The surface this antibody covered ran from the end of a helix, across several strands and onto neighboring loops, mixing aromatic side chains with lysines and arginines. It belonged to a DUF3788 family protein from Bowmanella yangjiangensis, possibly a single domain of it.

The target sequence: METINKIELADRQVFPSEAVLAGILGDSSYQAYLMLLKRFEPLGLSVNWRYYTDGSAWLCKVQFKRRTIVWMSAWKGFMQATLYVPKKCLEDVLALDIAEATRARILATQNVGQSKPCIVDITNSAAVDECCKLIKYKIAS

The starting antibody Fv: VH: EVQLQQSGPELVKPGASVKISCKASGYTFTIYAMNWMKQSPEKSLEWIGEIFPLLDETTDNQKFKAKATLTVDKSSSTAYMQLKSLTSEDSAVYYCARHDFFYWGQGTSVTVSS VL: DIVLTQSPASLAVSLGQRATISCRASESVYDEIENLLQWYQQKPGQPPKVLIYAASNLFSGVPARFSGSGSGTDFSLNIHPVEEDDIAMYFCQQDLSTVVTFGGGTKLEIK

Every structure and every verdict on binding here came from prediction, and none from experiment. H: and L: mark the binder's heavy and light chains, and unprefixed residues belong to the target. Numbering is sequential along each chain and follows no antibody scheme.

A script made each change on the best design so far, the incumbent, beginning with the starting Fv.

## Variant 1: L:E34D

We began in CDR-L1, where L:E34 formed a salt bridge with K61, hydrogen-bonded to Y52 and lay against W71. L:E34D kept the charge and shortened the side chain by one carbon. Predicted affinity fell sharply, and the complex could not be modelled with confidence. Charge alone was evidently insufficient, perhaps because it took glutamate's length to reach these partners.

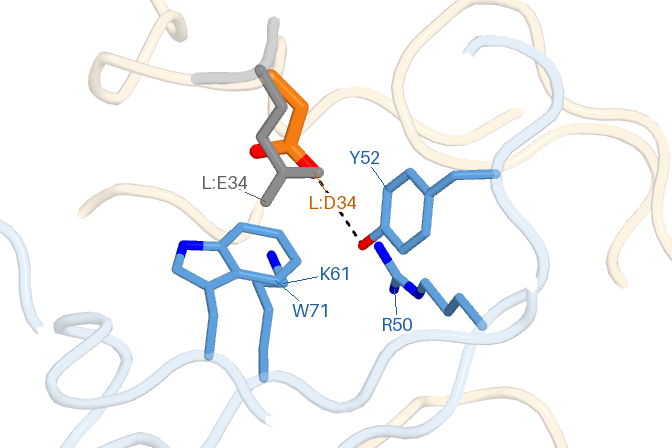
L:E34D is shown with the old side chain in gray, the new one in orange, and target residues R50, Y52, K61 and W71 in blue. Each close-up shows one of several predicted models, with close polar atoms joined by dashes; some don't hold up in repeat predictions, and the text doesn't count them.

## Variant 2: L:N57S

In CDR-L2, L:N57 rested on Y52 and hydrogen-bonded to the backbone of T53. The L:N57S variant scored level with the incumbent and was set aside. Serine only grazed Y51, Y52 and T53, while H:T30 picked up a hydrogen bond to E41. Either the asparagine contributed little, or that distant gain offset its loss.

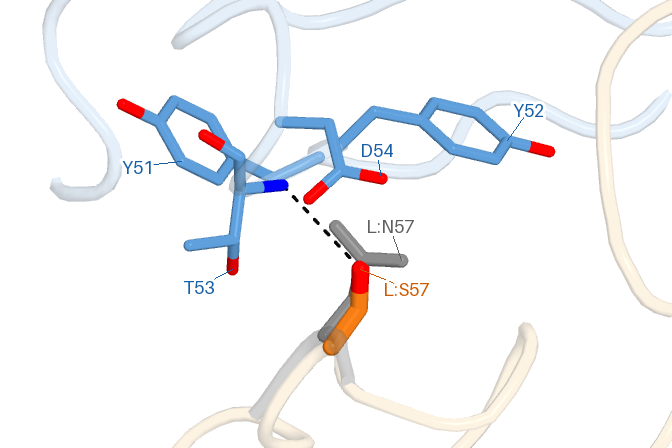
L:N57S appears beside Y51, Y52, T53 and D54.

## Variant 3: H:F102Y

H:F102Y added a hydroxyl to a CDR-H3 ring that lay against R50. Predicted affinity held steady, so the phenylalanine stayed. Tyrosine preserved the packing and added a hydrogen bond to R50, which may have been worth little more than the bonds to water it replaced.

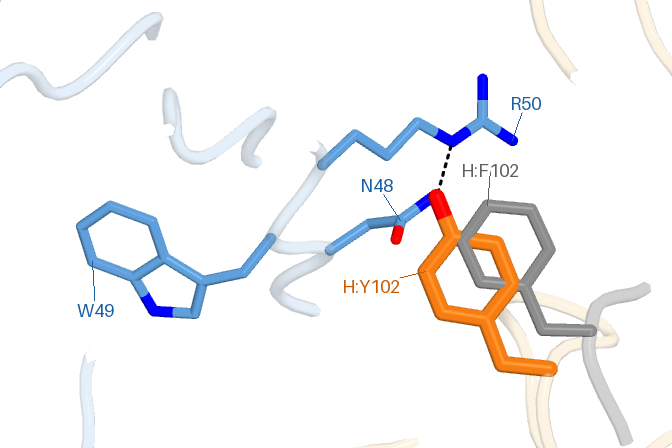
H:F102Y is drawn with N48, W49 and R50.

## Variant 4: L:Y53I

Though a framework residue, L:Y53 touched R50 and Y51 and hydrogen-bonded to the Y51 backbone. With L:Y53I, the design scored below the incumbent, and no reliable pose emerged. Isoleucine has neither a flat ring to lay against arginine nor a hydroxyl, and either loss could have mattered.

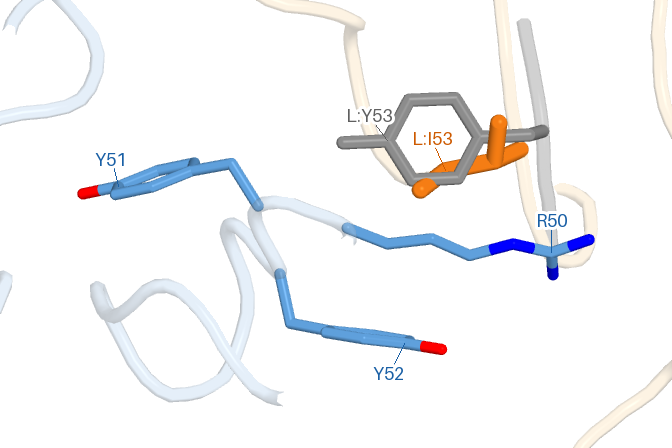
L:Y53I is seen near R50, Y51 and Y52.

## Variant 5: H:T59R

H:T59, in CDR-H2, only brushed K65. H:T59R put a long, positively charged side chain there. The result was a steep fall in predicted affinity, with the binder's placement uncertain. Repulsion from K65 and nearby R66 was a plausible cause, as was crowding.

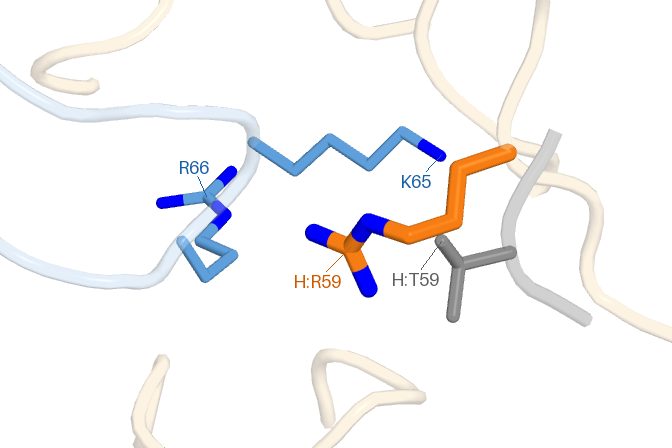
A close-up shows H:T59R with K65 and R66.

## Variant 6: H:E57V

In the same loop, H:E57V replaced a glutamate that formed a salt bridge with K65. This variant scored far below the incumbent and gave no trustworthy pose. Valine could not pair with the lysine, and its branched shape may also have suited the loop poorly.

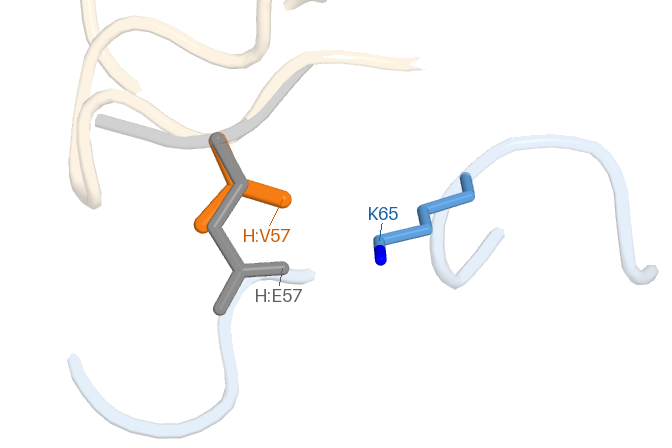
H:E57V, laid onto the earlier design's pose, is shown with K65.

## Variant 7: H:E50Y

H:E50, also in CDR-H2, lay against R66 and made a salt bridge with it. H:E50Y traded that acid for an aromatic ring. Predicted affinity dropped heavily, and the model settled on no convincing arrangement. The likely costs were the missing countercharge and the added bulk.

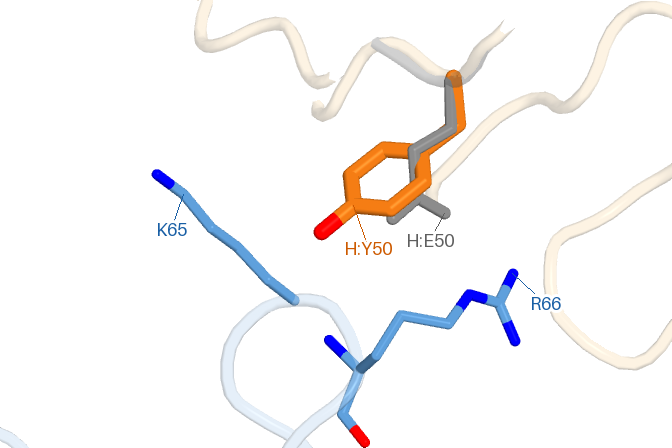
H:E50Y is overlaid on the earlier design's pose, next to K65 and R66.

## Variant 8: H:L55I

H:L55I moved the branch point of a CDR-H2 side chain that contacted G44 and F64. It scored about even with the incumbent, which remained in place. Isoleucine still met G44 but no longer packed against F64, suggesting some latitude in hydrophobic shape here.

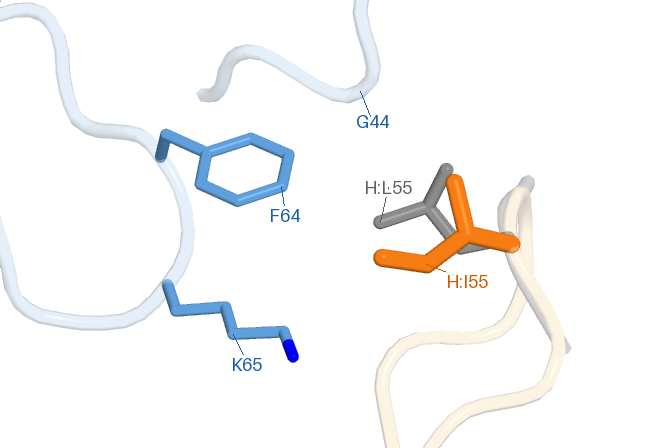
H:L55I is pictured with G44, F64 and K65.

## Variant 9: L:V100E

From CDR-L3, L:V100 pressed against R66, and L:V100E placed an acid beside that arginine. Predicted affinity fell a long way, leaving the pose unresolved. R66 already had acidic partners in H:E50 and L:D95, so another may have crowded like charges together while removing a nonpolar contact.

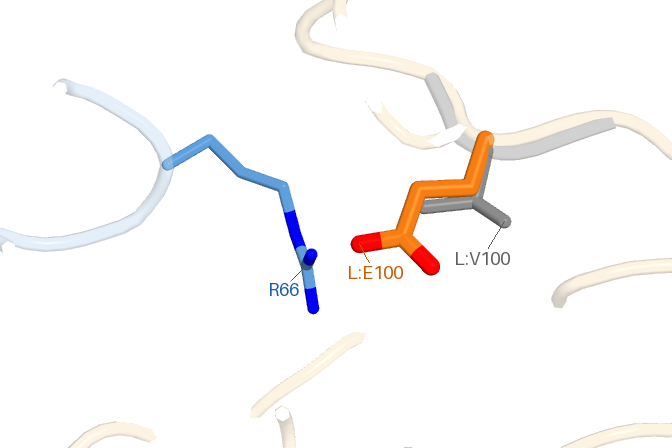
L:V100E is superimposed on the earlier design's pose beside R66.

## Variant 10: L:A54T

L:A54T enlarged a CDR-L2 residue that scarcely reached Y52. The variant came in far below the incumbent, with no dependable model of the complex. So faint a contact did not explain the drop, though threonine may have lacked room or disturbed the loop.

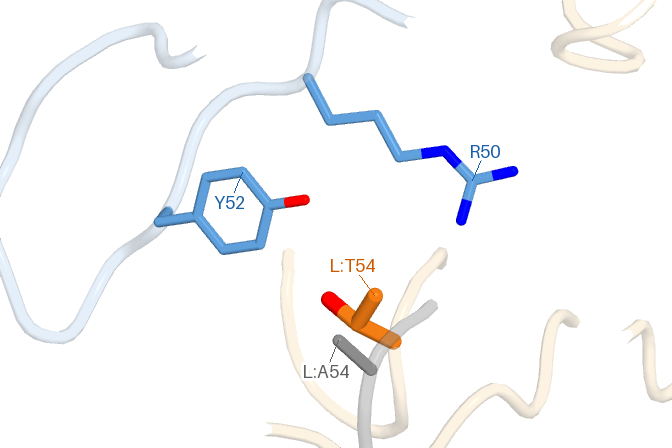
L:A54T is displayed with R50 and Y52.

## Variant 11: H:L54F

Back in CDR-H2, H:L54 leaned on E41 in the target's helix. With H:L54F, predicted affinity rose markedly, and this became the incumbent.

The ring covered both E41 and P42, while H:T30 gained packing and a hydrogen bond with E41, and H:I31 reached L37. Aromatic rings sit well against proline, so broader coverage of the helix end probably helped. The gain came despite the loss of the H:E57 salt bridge to K65 and of hydrogen bonds from H:Y32 and H:H99 to the target's backbone.

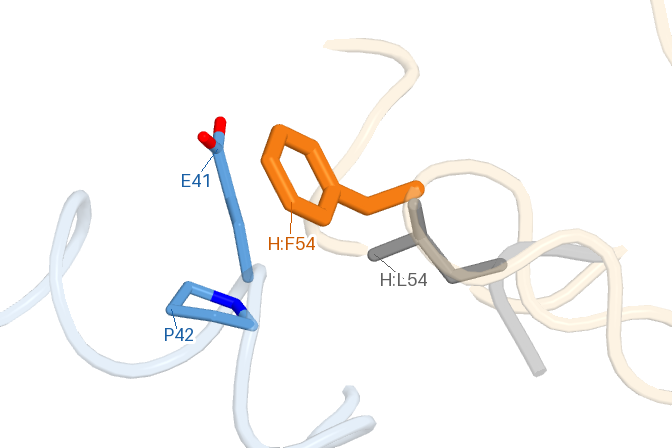
H:L54F is shown against E41 and P42.

## Variant 12: H:Y32W

With H:L54F carried forward, H:Y32W enlarged a CDR-H1 ring that rested on V47. Predicted affinity was essentially unchanged, and tyrosine was retained. Tryptophan touched V47 and N48, and H:F52 moved from K65 to G44, L45 and S46, but H:T30 and H:I31 lost their packing on the helix. Gains and losses seemed to cancel.

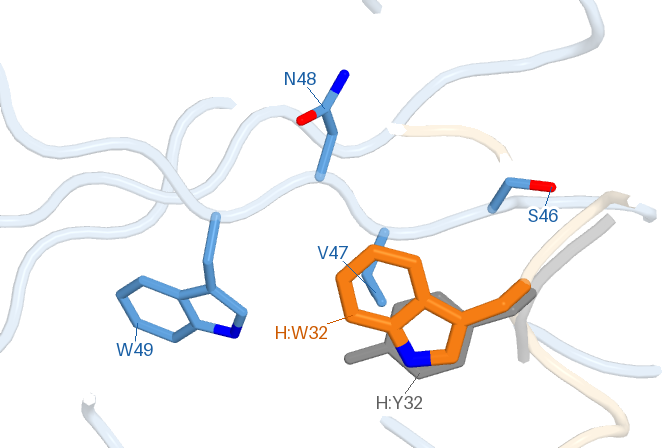
H:Y32W appears with S46, V47, N48 and W49.

## Variant 13: H:F52Y

In CDR-H2, H:F52 lay along K65. H:F52Y scored on a par with the incumbent and was not adopted. Tyrosine made the same contact, which suggested that the ring did the work and the hydroxyl added little.

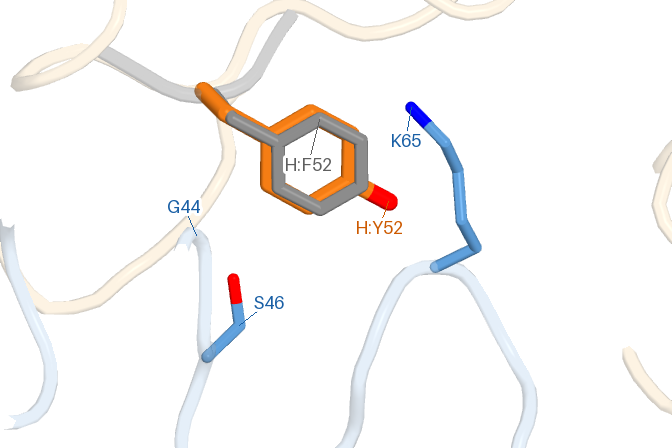
H:F52Y is drawn among G44, S46 and K65.

## Variant 14: H:E50Y

H:E50Y was now tried alongside H:L54F, in a design where the glutamate still paired with R66. Again it scored far below the incumbent. This time the model showed tyrosine against K65 and R66, with the salt bridge gone. H:F52 slid from K65 toward G44, L45 and S46, and the H:H99 backbone lost a hydrogen bond to R66. Packing apparently could not substitute for the charge pair.

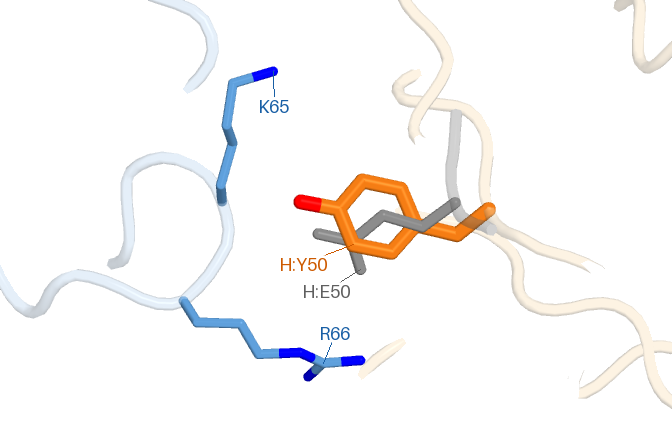
H:E50Y is seen beside K65 and R66.

## Variant 15: H:A33V

H:A33V added bulk in CDR-H1, where the alanine's backbone hydrogen-bonded to S46. Predicted affinity rose, making this the new incumbent. Valine packed against K65 instead, H:I31 moved from L37 onto G44, L45 and S46, and H:T30 let go of E41. The added methyl groups may have filled space beside the lysine's hydrocarbon stem and seated the loop more snugly.

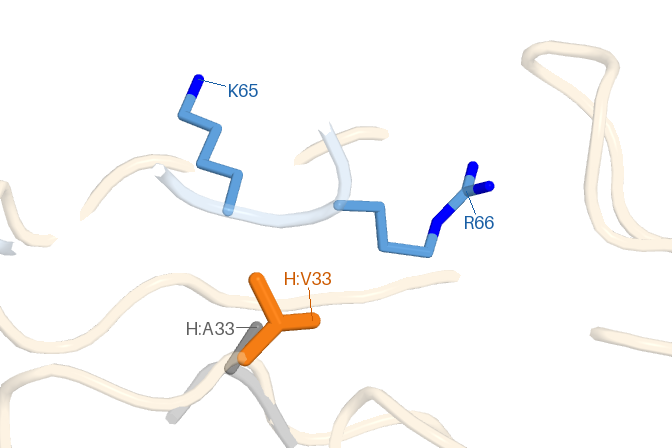
H:A33V is shown with K65 and R66, the old binder laid onto the new pose.

## Variant 16: H:Y32W

H:Y32W returned, now on a design carrying H:L54F and H:A33V, in which the tyrosine touched S46 and hydrogen-bonded to the V47 backbone. Predicted affinity fell steeply, so the incumbent stood.

Tryptophan again met V47 and N48, but the binder shifted. H:I31 left G44, L45 and S46 for V47, and a new hydrogen bond from H:N35 to R66 did not compensate. A change that had been neutral was costly next to H:V33, perhaps because the reseated loop had less room for it.

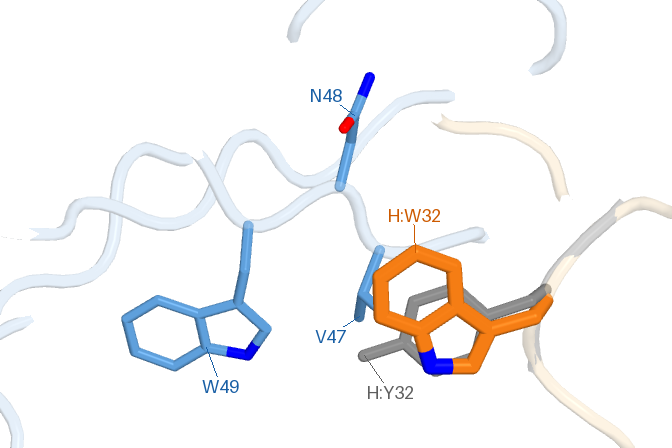
H:Y32W is pictured with V47, N48 and W49, the old binder laid onto the new pose.

## What the target wanted

The best design overall carried H:A33V/H:L54F. It scored far above the start, and its interface was predicted with confidence.

Its sequence: VH: EVQLQQSGPELVKPGASVKISCKASGYTFTIYVMNWMKQSPEKSLEWIGEIFPFLDETTDNQKFKAKATLTVDKSSSTAYMQLKSLTSEDSAVYYCARHDFFYWGQGTSVTVSS VL: DIVLTQSPASLAVSLGQRATISCRASESVYDEIENLLQWYQQKPGQPPKVLIYAASNLFSGVPARFSGSGSGTDFSLNIHPVEEDDIAMYFCQQDLSTVVTFGGGTKLEIK

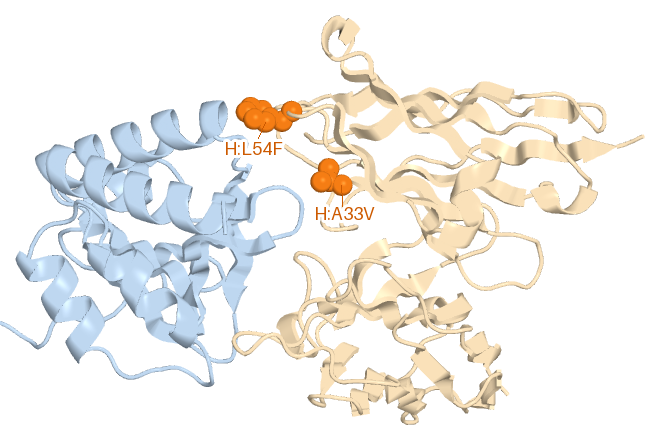
The whole final complex is shown with the target in pale blue, the binder in pale orange and the side chains that differ from the start as orange spheres.

The predictions favored acids at particular places opposite the target's basic residues: H:E50 at R66, H:E57 at K65, and a full-length glutamate, L:E34, at K61. H:D100 also paired with R50 in the final model, though it was never varied.

Around those charges, they favored nonpolar packing. H:F54 ended up over P42, L43 and G44, and the small, branched H:V33 against K65. L:Y53 offered a ring to R50 and Y52 and a hydrogen bond to the Y51 backbone, while H:Y32 lay along S46 and V47. On the designs where they were tried, phenylalanine and tyrosine served equally at H:52 and H:102, as did leucine and isoleucine at H:55, and asparagine and serine at L:57.

The predictions argued against removing or shortening the tested acids, losing the tyrosine at L:53, putting arginine at H:59 or glutamate at L:100, and enlarging L:A54 to threonine. With valine at H:33, they also favored keeping tryptophan out of H:32.